Engineer: The target is a TonB family C-terminal domain-containing protein from Pseudomonas, and the binder is a nanobody.

Target sequence: MFDRYVSPAYPSALRGGRLFASVRVNYDIHHDGSVSGIRVTEQTDQKSANAVLSAVKRWRFKPWEVTEGMPATIGESVHFVFDQERRERRLRMVISWVRRGEV

Starting design: EVQLVESGGGLVQPGGSLRLSCAASGFTISSLTMAWFRQAPGKEREFVAESPTPDILAYGASVVGRFTMSRDDSKNTVYLQMNSLRAEDTAVYYCAANRGGGYGGGFDYWGQGTLVTVSS

Co-folded model of the target and the binder:
Amino acid sequence: MFDRYVSPAYPSALRGGRLFASVRVNYDIHHDGSVSGIRVTEQTDQKSANAVLSAVKRWRFKPWEVTEGMPATIGESVHFVFDQERRERRLRMVISWVRRGEV
Amino acid sequence: EVQLVESGGGLVQPGGSLRLSCAASGFTISSLTMAWFRQAPGKEREFVAESPTPDILAYGASVVGRFTMSRDDSKNTVYLQMNSLRAEDTAVYYCAANRGGGYGGGFDYWGQGTLVTVSS
């Protein structure tokens, strides 16, 4: 659960005519809620990757107690797809989180 | 005092539609990040949609193309139009607000939720 969430700045290239952008980032969530080990694993372009990185490094999660079955660190992957909502003529993000498990 | 109150939940058949509403009081939504989350029984709360700014919409991959979030700032209300509903959409749906406007703390305000059941 997020304690602090920051949305990426929408990539300027899409406002200038690029059809879509996509960025996948891996990161580790520590039991104190902090995020580290942030790296881009897939990207369509560097400007979009920079926007996503800037947001993810500001993310914080609600802390948890380390116990049997509650590890000290959990890996997660996030995938952002940026495009234009065709029907509404709005800027759109599609966001997927996938837990990678204990790290 | 700040409140978010969801409404519009209910029983619907697969393939059907529902429109959820979330009325805010005690604050103005116009400059805030507003969001929808859901929680199915025995599962973690799942991101559904957010509006970080009036011109940007974000969706979870499981709902994109089927759900549409919108705002009516004159009524201080956000909406979630849910189309092509599936059994896996069954959950309690929560409205949330982030006072940081996309920056700062997490979602600070949460509604009590409205139940959506998709079943034949």

How does the nanobody sit on the target?

Analyst: Every structure and outcome here comes from a computer prediction, and none is confirmed by experiment. Numbering runs sequentially along each chain, without an antibody scheme.

The binder's CDR2 lies alongside a target strand, with binder D55, L57, Y59 and framework A61 forming backbone hydrogen bonds along target L91, M93 and I95. Binder I56 rests against target Y10 and L91, and binder F47 against target I95 and W97. Binder E50 hydrogen-bonds to Y5 and S7 in the target's N-terminal loop, while binder E44 and D55 form salt bridges with target R99 and R15, respectively.

Engineer: The first change is G105->E in CDR3, where the glycine only grazes target R4 and Y5. What happens?

Analyst: Predicted binding is essentially unchanged, and the starting design remains the running best. The glutamate grazes the same residues. It forms no salt bridge with target R4, so its charge probably has little to offer here.

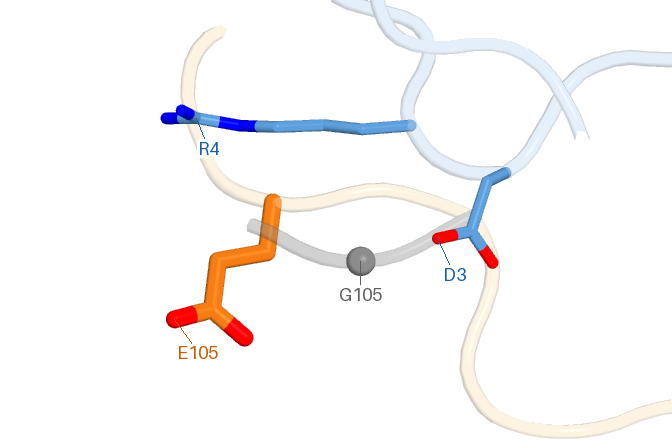
Binder change G105->E beside target D3 and R4, with the old side chain in gray, the new one in orange and target residues in blue. Here and below, any dashes link polar atoms that lie close in one sampled model; some don't hold up in repeat predictions, and the text doesn't count them.

Engineer: Binder Y103, also in CDR3, has only faint contact with target V6 and R58. What about Y103->W?

Analyst: It is disfavored by the calculation and is dropped. The complex has no reliable pose, so there are no new contacts to read. The larger ring may fit poorly, or the tyrosine's hydroxyl may be missed.

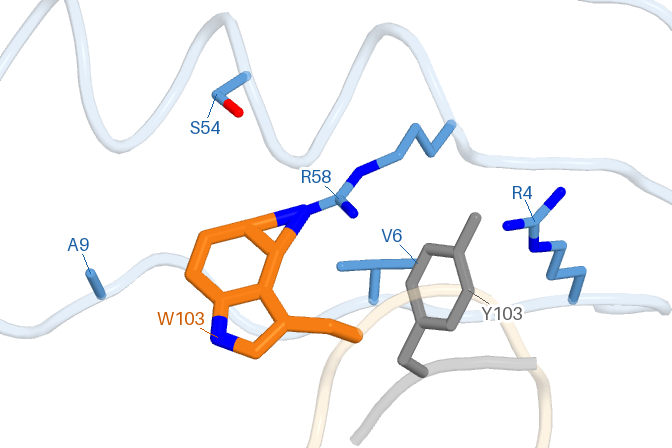
Binder change Y103->W with target R4, V6, A9, S54 and R58.

Engineer: How does G106->L fare? That CDR3 glycine brushes target D3, R4 and Y5.

Analyst: It performs about like the running best in silico and is not kept. Leucine stays at the fringe of the same residues, apparently finding no hydrophobic pocket to fill.

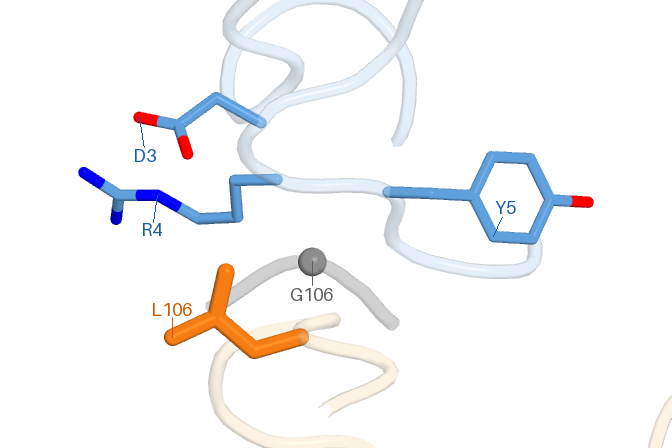
Binder change G106->L near target D3, R4 and Y5.

Engineer: And G106->R, putting a positive charge at that same lightly touching position?

Analyst: The modelled interface holds level, so glycine stays. Arginine could in principle pair with target D3, but it only skims D3, R4 and Y5. With leucine and arginine both neutral, this side chain seems to matter little.

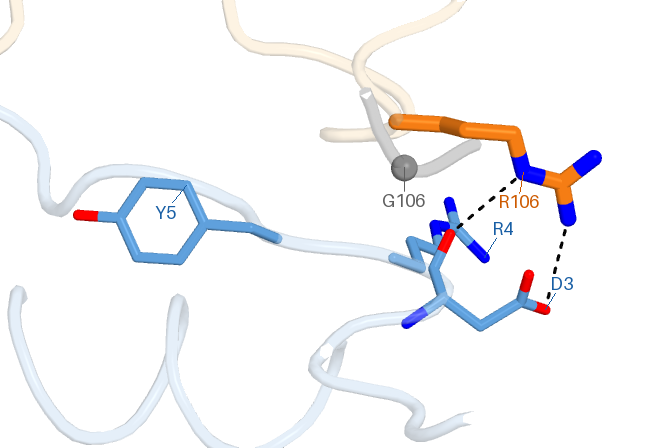
Binder change G106->R near target D3, R4 and Y5.

Engineer: Back at binder G105, on the edge of target R4 and Y5, what does G105->A do?

Analyst: The calculation has no real preference, and the running best stands. Alanine makes glancing contact with target D3, R4 and Y5. Like glutamate, it seems to be tolerated without engaging the target.

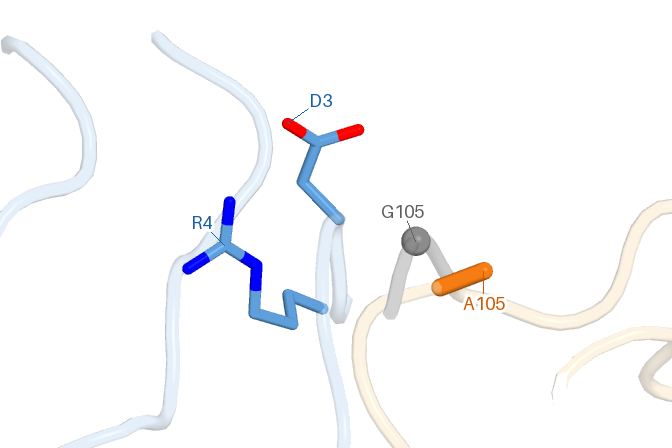
Binder change G105->A beside target D3 and R4.

Engineer: In CDR2, binder Y59 lies against target R92 and pairs its backbone with M93 and I95. What comes of Y59->P?

Analyst: Predicted binding is reduced, and tyrosine stays. No dependable pose emerges. Proline lacks a backbone amide hydrogen and restricts the chain's geometry, so it probably disrupts the strand pairing. It also removes the ring that meets target R92.

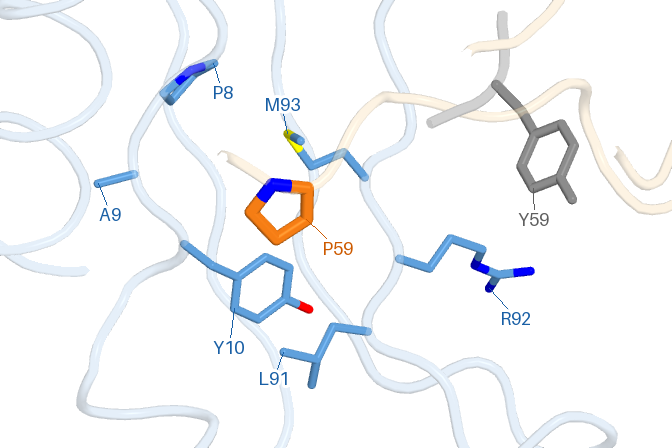
Binder change Y59->P laid onto the earlier design's pose, with target P8, A9, Y10, L91, R92 and M93.

Engineer: Binder I56 sits against target Y10 and L91. How about I56->D?

Analyst: This design underperforms in silico and is set aside. It cannot be placed on the target with confidence. A likely reason is the cost of stripping water from a carboxylate to put it against aromatic and aliphatic side chains.

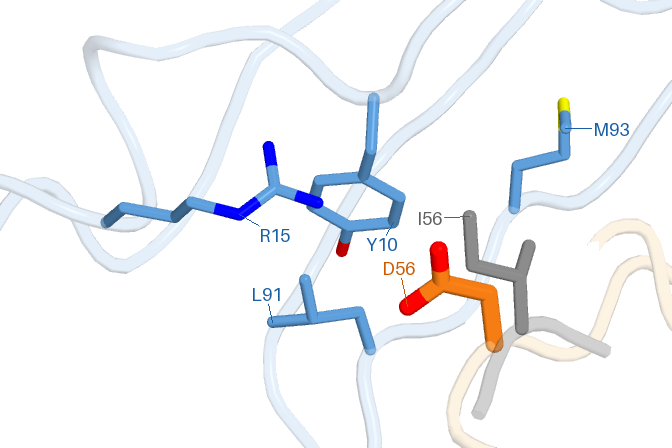
Binder change I56->D with target Y10, R15, L91 and M93.

Engineer: Y103->F removes only the hydroxyl from the binder tyrosine that grazes target V6 and R58. What is the result?

Analyst: The modelled interface deteriorates, so Y103 is retained. The pose is again uncertain. Phenylalanine and tryptophan both lack the hydroxyl, which suggests that it matters, perhaps for the shape of CDR3. The sparse target contacts do not explain this sensitivity.

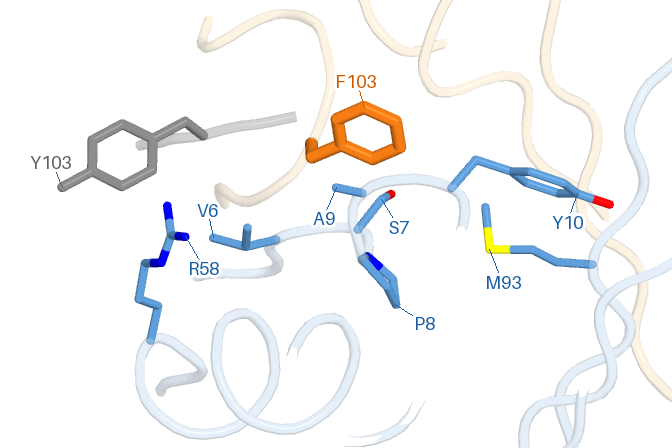
Binder change Y103->F laid onto the earlier design's pose, with target residues including V6, S7 and R58.

Engineer: Its neighbor, binder G104, lightly touches target R4 and Y5. What does G104->L give?

Analyst: Predicted binding is improved, and this design becomes the running best. Leucine only brushes target R4, so direct contacts do not account for the gain. Replacing a flexible glycine may steady this glycine-rich loop, though the changes at positions 105 and 106 bring no such benefit.

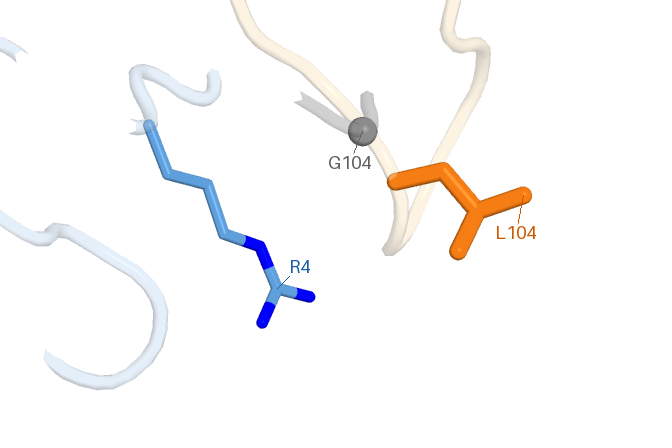
Binder change G104->L beside target R4.

Engineer: With L104 carried forward, binder A58 nestles against target M93 and I95. What about A58->V?

Analyst: It is strongly disfavored by the calculation and is discarded. There is no trustworthy pose to inspect. Valine generally suits strands and hydrophobic neighbors, so the likely trouble is size: its branched side chain may not fit where the chains come so close.

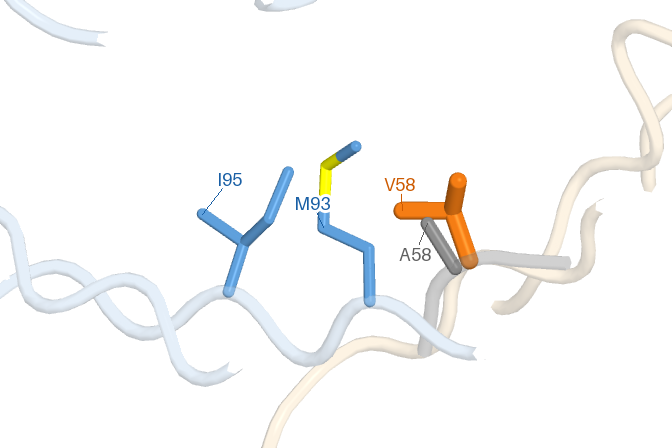
Binder change A58->V with target M93 and I95.

Engineer: How does I56->F do, replacing the binder isoleucine that contacts target Y10 and L91?

Analyst: Predicted binding stays about the same, and the change is not adopted. Phenylalanine keeps those contacts and also reaches target F82 and M93. The hydrophobic patch seems to accept a ring, but the wider contact brings no net gain in this design.

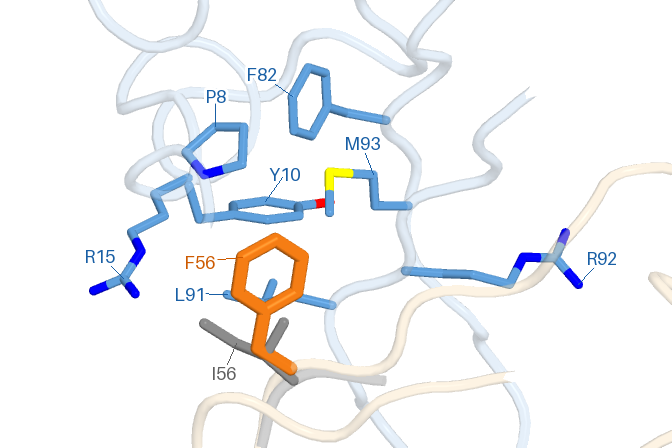
Binder change I56->F with target residues including Y10, F82, L91 and M93.

Engineer: A58->G removes the binder methyl group that meets target M93 and I95. What follows?

Analyst: The modelled interface improves, and G58 joins L104 in the running best. Glycine itself hardly touches target M93, but binder E50 and P52 now rest against that methionine. Given the result with valine, I infer that leaving room here lets M93 settle against the surrounding binder surface.

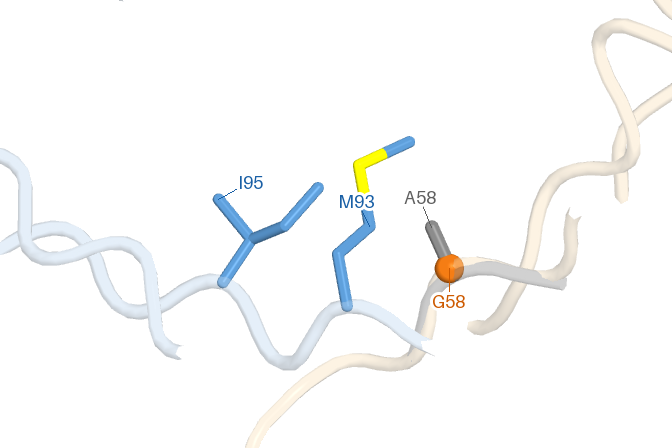
Binder change A58->G with target M93 and I95.

Engineer: Now I56->F is made on the G58 design, where the isoleucine still lies against target Y10 and L91. How does it compare?

Analyst: It outperforms the running best in silico and takes its place. The ring contacts target Y10, L91 and M93, while binder P52 loses its contact with M93. The same change is neutral with alanine at position 58, so the room left by glycine may let the ring and the methionine fit together better. A change's value can depend on its neighbors.

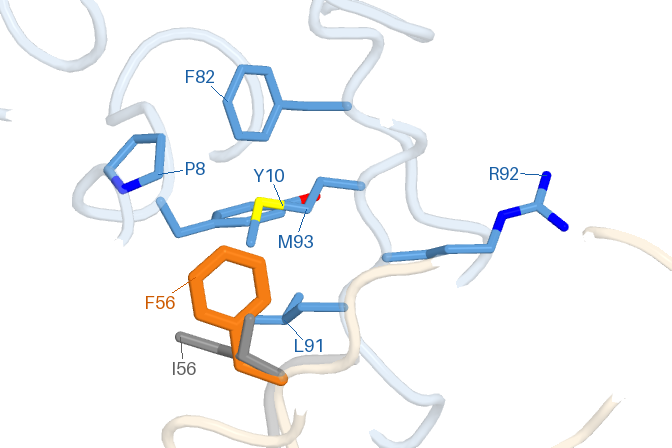
Binder change I56->F with target P8, Y10, F82, L91, R92 and M93.

Engineer: Binder G101 in CDR3 has no consistent contact with the target. What does G101->Y do?

Analyst: Predicted binding is effectively unchanged, and glycine stays. Tyrosine finds no steady partner either, which probably explains the result. A backbone hydrogen bond between binder G105 and target Y5 disappears at no evident cost.

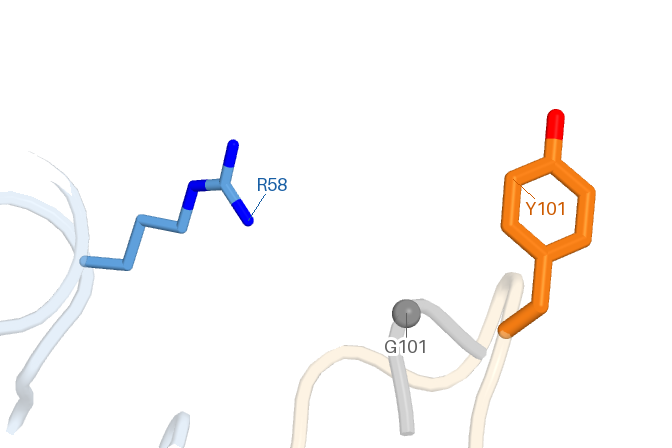
Binder change G101->Y with target R58.

Engineer: What about Y59->F, at the binder residue that leans on target R92 and pairs with the backbone of M93 and I95?

Analyst: The design comes out about even in silico, so Y59 remains. Phenylalanine preserves both the packing and the backbone bonds. Set beside proline, this suggests that the strand backbone, and possibly the ring, matter more than the hydroxyl in this design.

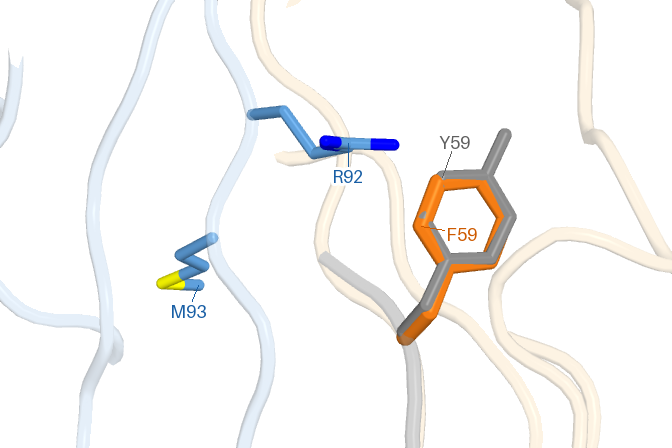
Binder change Y59->F beside target R92 and M93.

Engineer: Binder L57 lies along target R90, with backbone bonds to L91 and M93. How does L57->E fare?

Analyst: The calculation disfavors it, and it is not kept. Glutamate forms a salt bridge with target R90 and retains the backbone pairing, but the charge pair may not repay the loss of leucine's nonpolar packing. The bond from binder G105 to target Y5 also goes, although G101->Y loses that without a penalty.

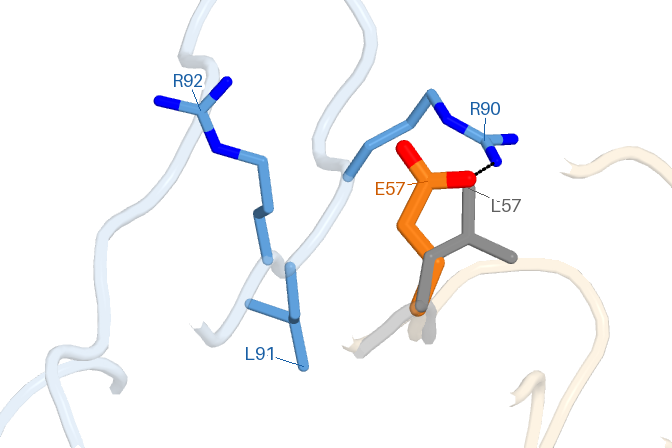
Binder change L57->E with target R90, L91 and R92.

Engineer: And L57->Y, for that same leucine against target R90?

Analyst: Predicted binding is improved, making this the running best. Tyrosine keeps the R90 packing and the strand pairing. Binder Y59 and the backbone of binder M69 now hydrogen-bond to target R90, and binder G106 gains a backbone bond with target D3. A broad ring may hold the arginine in position for those partners better than leucine or glutamate does.

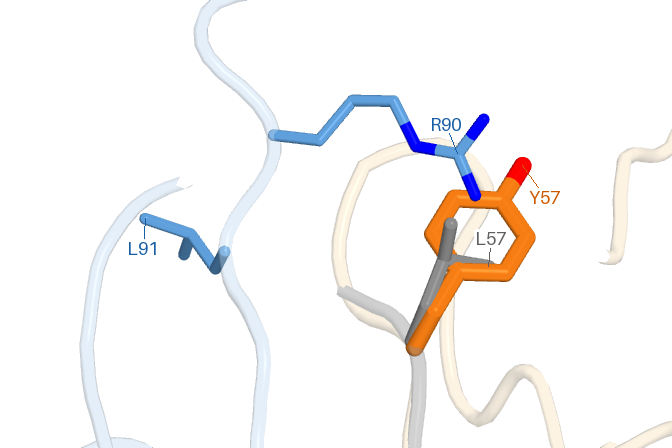
Binder change L57->Y with target R90 and L91.

Engineer: In CDR1, binder T33 just reaches target S7. What happens with T33->R?

Analyst: The modelled interface deteriorates, and threonine stays. Arginine lies against target Y5 and hydrogen-bonds to its backbone. However, binder N98 loses its own bond to that backbone, binder F107 loses its packing with Y5, and binder W110 no longer rests on target M1. The long side chain appears to displace contacts worth more than those it adds.

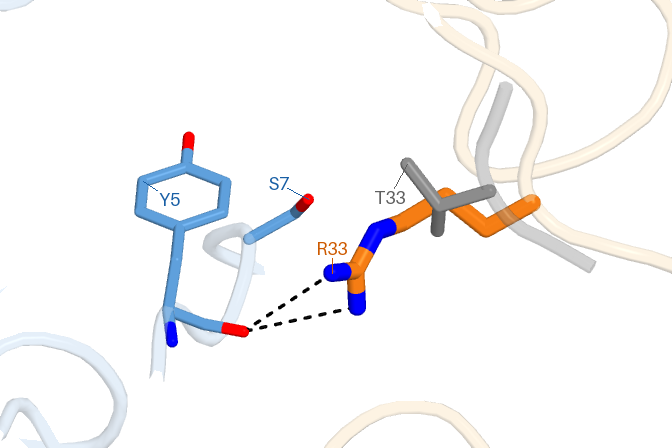
Binder change T33->R with target Y5 and S7.

Engineer: Which design is best overall?

Analyst: The one combining G104->L, A58->G, I56->F and L57->Y. It far outperforms the starting design in silico, and its interface is predicted with confidence.

Final sequence: EVQLVESGGGLVQPGGSLRLSCAASGFTISSLTMAWFRQAPGKEREFVAESPTPDFYGYGASVVGRFTMSRDDSKNTVYLQMNSLRAEDTAVYYCAANRGGGYLGGFDYWGQGTLVTVSS

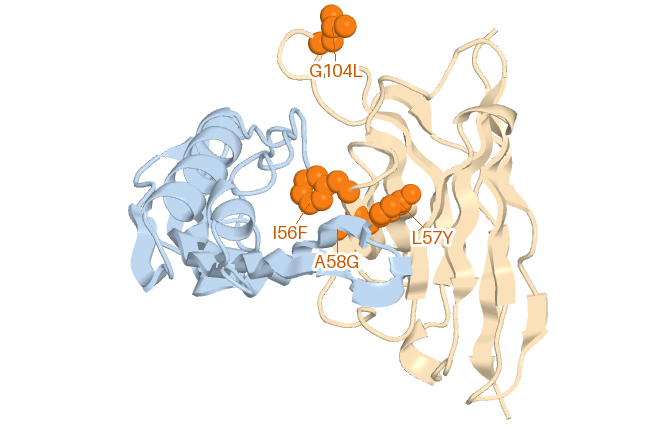
The whole final complex, with the target in pale blue, the binder in pale orange and side chains that differ from the start as orange spheres.

Engineer: What does this target want from a binder?

Analyst: The predictions favor an unbroken backbone pairing between binder residues 55 to 61 and target L91, M93 and I95. Along that stretch, they prefer glycine at 58 to leave room for target M93, a hydrophobic ring at 56 once that glycine is present, and tyrosine at 57 against target R90. Position 59 accepts tyrosine or phenylalanine alongside L57, though with Y57 the tyrosine also hydrogen-bonds to target R90.

Around this core, the favored design keeps binder F47 against target I95 and W97, and holds the target's N-terminal loop through binder E50, N98, F107 and W110. In CDR3, the calculation prefers tyrosine at 103 and leucine at 104 for reasons the contacts leave open, and is indifferent to the changes tried at 101, 105 and 106.

The predictions argue against proline at 59, added bulk at 58, acidic side chains at 56 or 57, and an arginine at 33 that appears to compete with existing contacts.